Researcher: The target is an HTH marR-type domain-containing protein from Lactobacillales, possibly a single domain of it: MNTAYLLLNASKKLKYNLNQTMEHYGLTAQQWAVIQRIGQSEESLTAGQISQSLDIDKQTLSGIIKRLEEKNLIVRHRVPTDRRAFLLHLSSDEEKDLRLYKKASEEVLEQFLSPLTLTERETLDHLLSKLQYEGENG

The starting minibinder is: SEEELDKKREKDAEEVVKELEGLKGVLPEWAIDYLITQALGAIFGNSPEYREEWDEEEISEEEYEEIFKKMKEKIKALIEEFKAQQ

Predicted starting complex, target first:
Amino acid sequence: MNTAYLLLNASKKLKYNLNQTMEHYGLTAQQWAVIQRIGQSEESLTAGQISQSLDIDKQTLSGIIKRLEEKNLIVRHRVPTDRRAFLLHLSSDEEKDLRLYKKASEEVLEQFLSPLTLTERETLDHLLSKLQYEGENG
Amino acid sequence: SEEELDKKREKDAEEVVKELEGLKGVLPEWAIDYLITQALGAIFGNSPEYREEWDEEEISEEEYEEIFKKMKEKIKALIEEFKAQQ
Repeated sequence: MNTAYLLLNASKKLKYNLNQTMEHYGLTAQQWAVIQRIGQSEESLTAGQISQSLDIDKQTLSGIIKRLEEKNLIVRHRVPTDRRAFLLHLSSDEEKDLRLYKKASEEVLEQFLSPLTLTERETLDHLLSKLQYEGENG
Repeated sequence: SEEELDKKREKDAEEVVKELEGLKGVLPEWAIDYLITQALGAIFGNSPEYREEWDEEEISEEEYEEIFKKMKEKIKALIEEFKAQQ
């Protein structure tokens, strides 16, 4: 059994399908990843936190941030006590579009998982979680 | 000065974005957006808003011009690559 090959292959397939779908909405895969990272956080994020968590280099991320601001999908806010830092938020004015993108990405995931029964999906989630938390000692 | 360099960054960004948006009808919109994103990253990557967070030093105007030149060469190559895929 070649579990590592199967896992890598499944991941590539999911990523490819997400990229194809998001490009129909005029977003690059990295732009969408940044939007998701900001939206998944209960706290506002600095550019450094996003760069670290997504493993995106500084130059690329600065371009992504500038472009997403031009699209009115994110906004920045300066930290009152630190002139050099700014925090990134999803735009409230574009909430409808952001929900559409989220729904489209969820449909890709559902189609990707569609060969699995509900029980098989639950088992897969459990197994993948063990791999993630054991690696993080969590 | 850093202020003069930031004014140059803004001017260069406006010019490059205008040039790339001129490719509408030649390249798909996603490709143009990708190119703009790459250009903005190169132009603003060492701007004050990021430099201190990543503990980087100011660059000279000459260093910026070299980054800008390399960025334009990369963009020209990508444009030809995207055209070949059309």

Modeller: All structures and outcomes here are computed, and none has been checked by experiment.

Researcher: The first step is L40Y, in the binder's second helix. What happens?

Modeller: Predicted affinity rises sharply, making this the baseline. Leucine rests only against target K66. Tyrosine also covers G63, R67 and E70, and hydrogen-bonds to E70. Its ring probably suits the room beside glycine and the long lysine and arginine stems, while its hydroxyl reaches the acid.

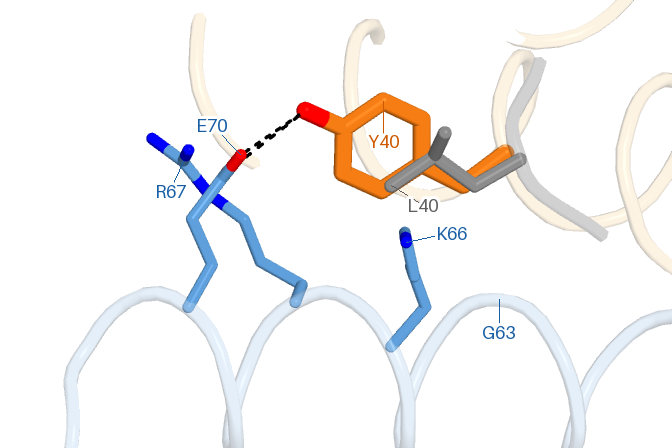
L40Y beside target G63, K66, R67 and E70, with the old side chain gray, the new one orange and target residues blue. Throughout, dashed lines are the polar contacts of just the one model drawn; only those that persist from model to model count as bonds in the text.

Researcher: How about W30F in helix 2, with E49M and E53K in helix 3?

Modeller: The design ranks far lower, so the baseline stays. The variant cannot be placed reliably. In the baseline, W30 lies against target E23, E49 forms a salt bridge with R76, and E53 hydrogen-bonds to the target's backbone at G48 and F86. Removing acids near an arginine may hurt, but the three effects cannot be separated.

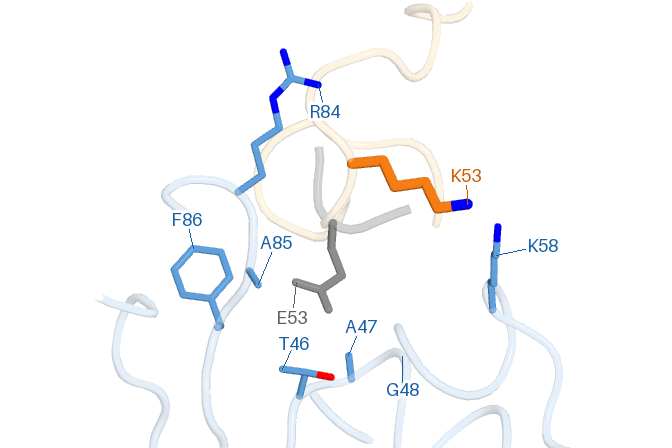
E53K, overlaid on the earlier pose, near target A47, G48, R84 and F86.

Researcher: And T37D in helix 2, plus W54F in helix 3?

Modeller: That pair comes out ahead in the prediction and is kept. Aspartate preserves threonine's hydrogen bond to target Q31 and adds a salt bridge with R67. Phenylalanine touches target A47 and K58 just as tryptophan does. The new charge pair is a plausible reason, though neither change is tested alone.

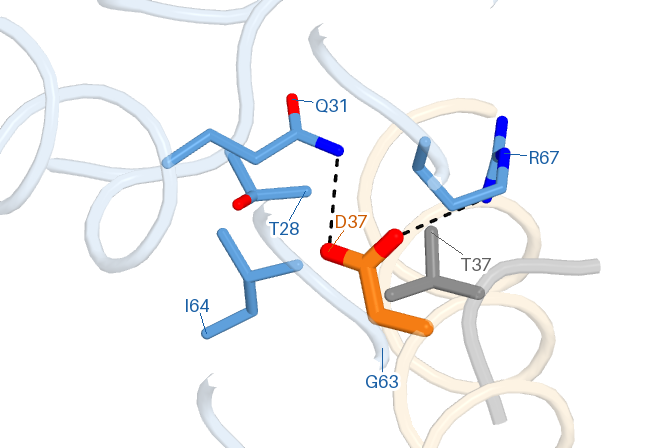
T37D with target Q31, I64 and R67.

Researcher: What does Y40L do on this baseline?

Modeller: Predicted binding is much weaker, so tyrosine stays. Leucine still reaches target G63, K66 and R67, but loses both the packing and the hydrogen bond at E70. That suggests reaching E70 is much of tyrosine's value.

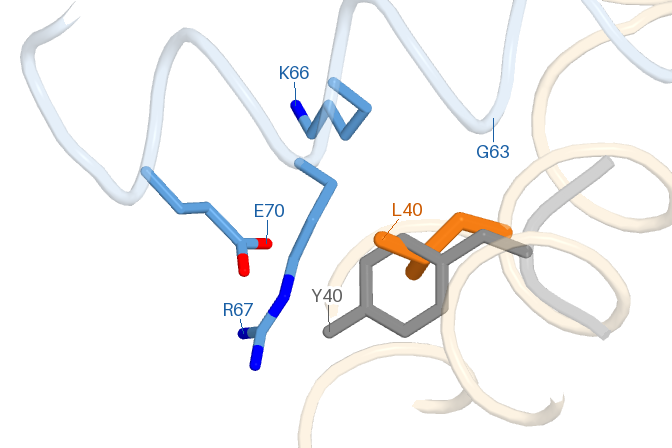
Y40L among target G63, K66, R67 and E70.

Researcher: Suppose Y40L comes with E10Q in helix 1 and Q38D in helix 2.

Modeller: The combination falls far behind in the prediction and is dropped. No dependable binding pose emerges. Beforehand, E10 only grazes target K66, and Q38 grazes Q30 and T60. Since Y40L is costly by itself, this says little about its companions.

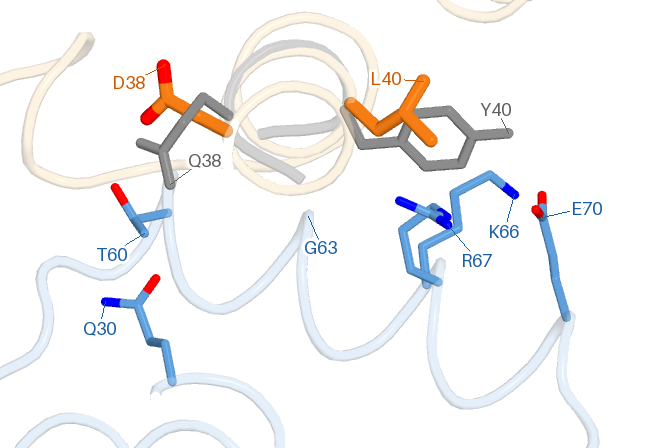
Y40L and Q38D, overlaid on the earlier pose, near target Q30, T60, K66 and E70.

Researcher: Next, Q38E with P48K in helix 3?

Modeller: This ranks higher and becomes the baseline. Glutamate merely brushes target T60, and neither proline nor lysine at 48 holds a lasting contact. Elsewhere, binder E53 gains packing on target F86, while binder Y50 loses a hydrogen bond to R76. These contacts do not explain the gain.

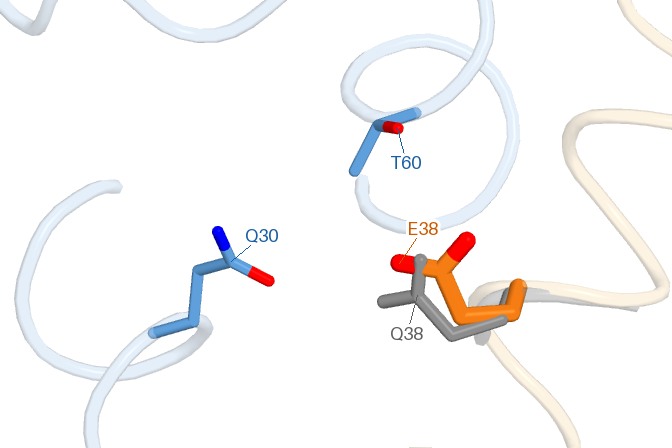
Q38E near target Q30 and T60.

Researcher: What about I36V, in helix 2?

Modeller: Predicted affinity is essentially unchanged, and the baseline stands. Both side chains lean on target R67, so isoleucine's extra carbon seems to add little.

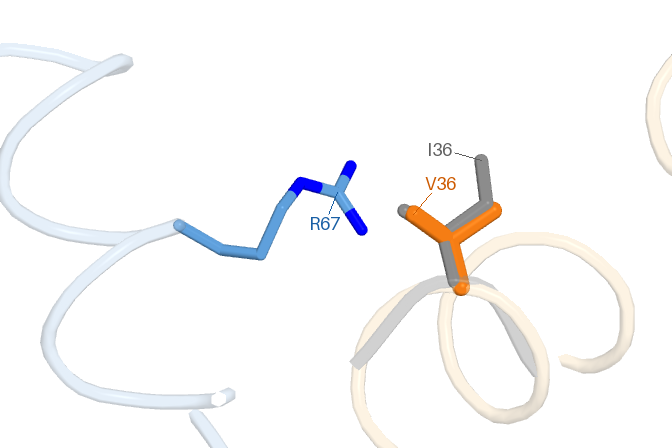
I36V beside target R67.

Researcher: Now take I36Q, G45A in the loop after helix 2, and Q85E in helix 4.

Modeller: Together they are predicted to improve binding, and all are carried forward. Glutamine keeps the packing on target R67 and adds a hydrogen bond, which isoleucine's side chain cannot make. Alanine settles against target Q59, whereas glycine only skims S62. Position 85 touches target Y16 either way. Binder E49 also gains a salt bridge with K66, and the credit cannot be divided.

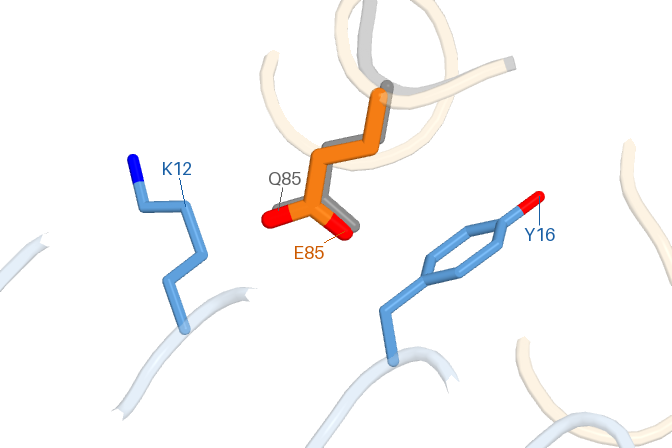
Q85E near target K12 and Y16.

Researcher: How do E29S and W30Y in helix 2 fare with F54D?

Modeller: Predicted affinity drops steeply, so none is kept. Serine retains glutamate's contacts with target E23, but tyrosine at 30 loses tryptophan's packing on Y16 and its backbone hydrogen bond to E23. Aspartate at 54 leaves phenylalanine's patch of target A47, K58, L61 and S62, touching R84 instead. Reduced aromatic packing is a likely cause.

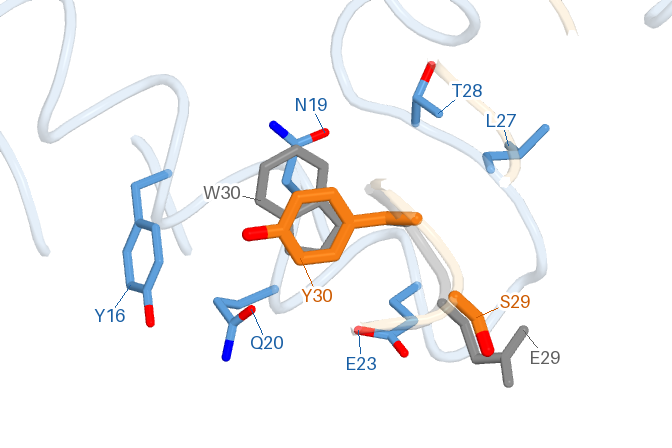
W30Y and E29S near target Y16, N19 and E23.

Researcher: And E53G with E85D?

Modeller: They rank lower, leaving the baseline in place. Glycine gives up E53's salt bridge with target R76 and its close packing on A47 and F86, and may loosen helix 3. Aspartate at 85 trades packing on target Y16 for a salt bridge with K12, apparently not enough to compensate.

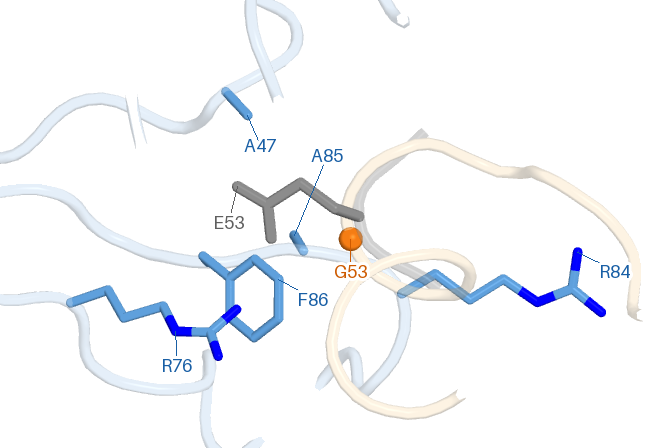
E53G with target A47, R76 and F86.

Researcher: What follows from A42N, in helix 2?

Modeller: It is predicted to impair binding severely, and alanine stays. Both residues hardly meet target Q59, so direct contacts offer no explanation. Binder Q36 loses packing on R67 and Y40 loses it on G63. Perhaps the larger, polar asparagine, a poorer helix former, unsettles this helix.

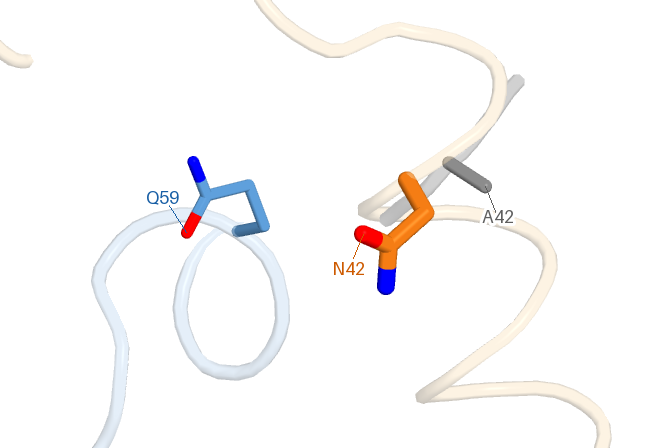
A42N near target Q59.

Researcher: Consider W30Q with I67H in helix 4.

Modeller: The pair ranks far below the baseline and is discarded. Its placement on the target is uncertain. Glutamine lacks the broad ring that W30 lays across target Y16, N19 and E23. Binder I67 scarcely contacts target Q59, but histidine there could disturb the binder's own packing. Either change could be responsible.

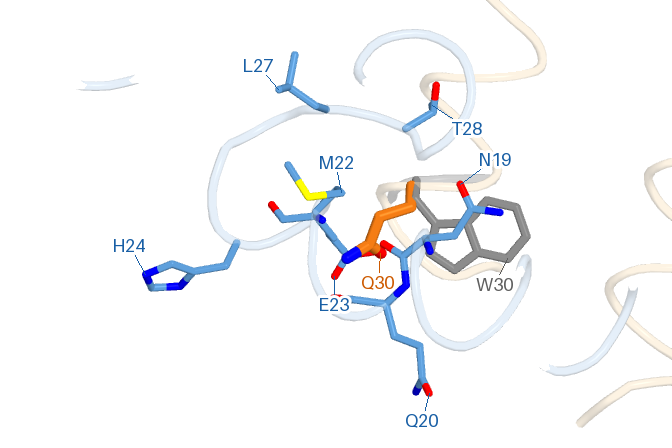
W30Q, overlaid on the earlier pose, near target N19, Q20 and E23.

Researcher: What about Q36I and E49D?

Modeller: Predicted binding is weaker, so the baseline holds. Isoleucine still packs against target R67 but forfeits the hydrogen bond. Aspartate, one carbon shorter than glutamate, loses the salt bridges to target K66 and R76, suggesting that charge needs sufficient reach. Binder D33 also loses its hydrogen bond to Q31.

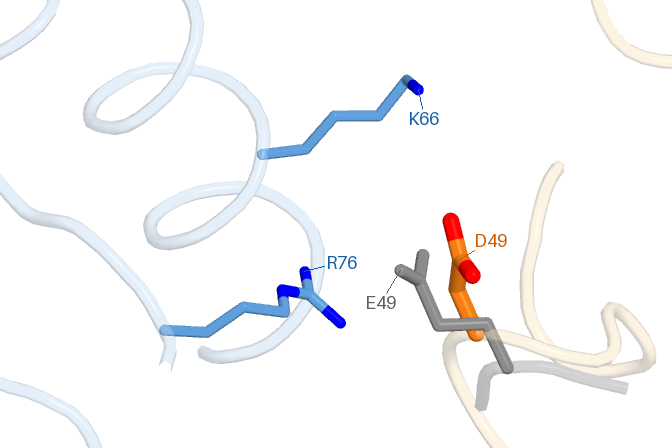
E49D near target K66 and R76.

Researcher: And I67T alone?

Modeller: It comes out behind in the prediction, and isoleucine remains. Only a glancing contact with target Q59 disappears locally, but binder E52 and E56 lose salt bridges to R78 and K58. I infer an indirect effect, with the larger hydrophobic residue supporting the binder's shape.

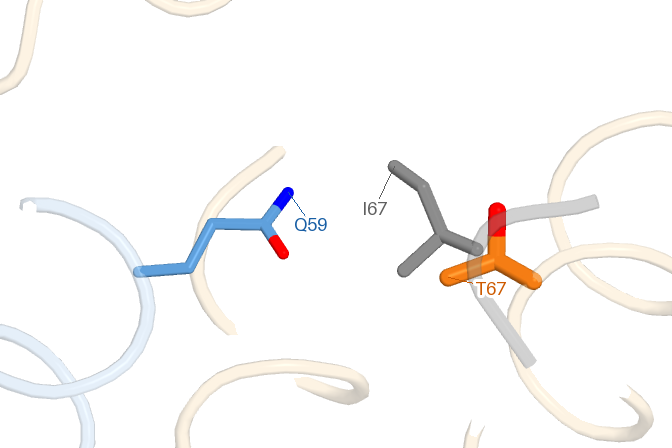
I67T near target Q59.

Researcher: How does D37Y do with A45R?

Modeller: That design ranks much lower and is set aside. The prediction finds no convincing pose. Tyrosine removes the charge that pairs D37 with target R67 and may crowd Q31 and I64. Arginine replaces a small residue against Q59 and brings positive charge toward an already basic surface. Either could be costly.

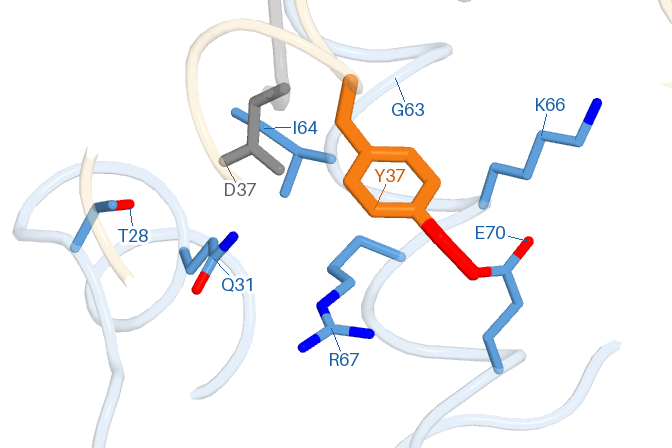
D37Y, near target Q31, I64 and R67.

Researcher: And E38D with F44Y, both in helix 2?

Modeller: Predicted affinity falls substantially, so neither is adopted. In this baseline E38 packs against target T60 and hydrogen-bonds to it, while the shorter aspartate only just reaches it. Tyrosine at 44 touches target K66 as phenylalanine does. Lost reach is the visible difference, though the added hydroxyl could also matter.

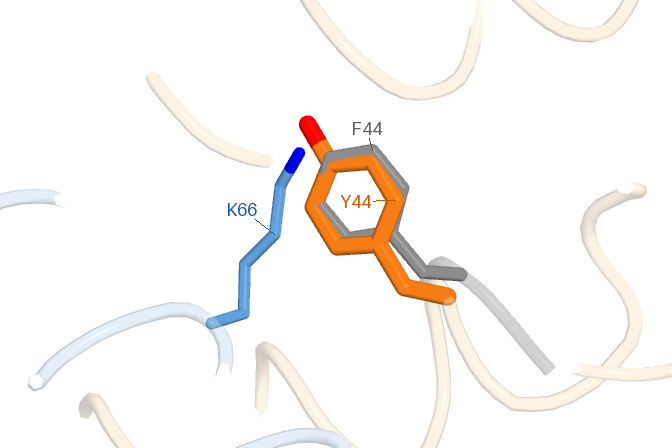
F44Y beside target K66.

Researcher: Which design is best overall?

Modeller: The one carrying I36Q, T37D, Q38E, L40Y, G45A, P48K, W54F and Q85E. It ranks far above the start, with a confidently predicted interface: SEEELDKKREKDAEEVVKELEGLKGVLPEWAIDYLQDEAYGAIFANSKEYREEFDEEEISEEEYEEIFKKMKEKIKALIEEFKAEQ

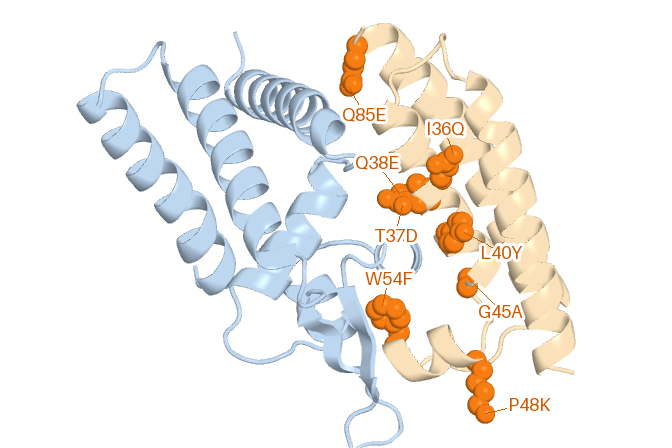
The final complex, with the target pale blue, the binder pale orange and side chains that differ from the start as orange spheres.

Researcher: What does this target want from a binder?

Modeller: The predictions favor a second helix with tyrosine at 40, spanning target G63, K66 and R67 and bonding to E70. That is the clearest preference. Around it, they favor acids at binder 33 and 37 for target Q31 and R67, a hydrogen-bonding glutamine at 36, and a glutamate at 38 long enough to reach target T60.

Along helix 3 and the following loop, the preferred design offers acids to a basic surface: binder E49 and E53 meet target R76, E49 also meets K66, and E52, D55 and E56 meet R78, R84 and K58. Aromatic packing comes from binder W30 near target Y16, F44 on K66, and F54 near A47 and L61. Most of these preferences rest on grouped changes or modelled contacts, so they are less certain.

The predictions argue against leucine at binder 40, asparagine at 42 and threonine at 67, although the last two positions hardly meet the target. More tentatively, avoid shortening or removing the interface acids, shrinking W30, putting a charge at 54, or adding bulk at 37 and 45.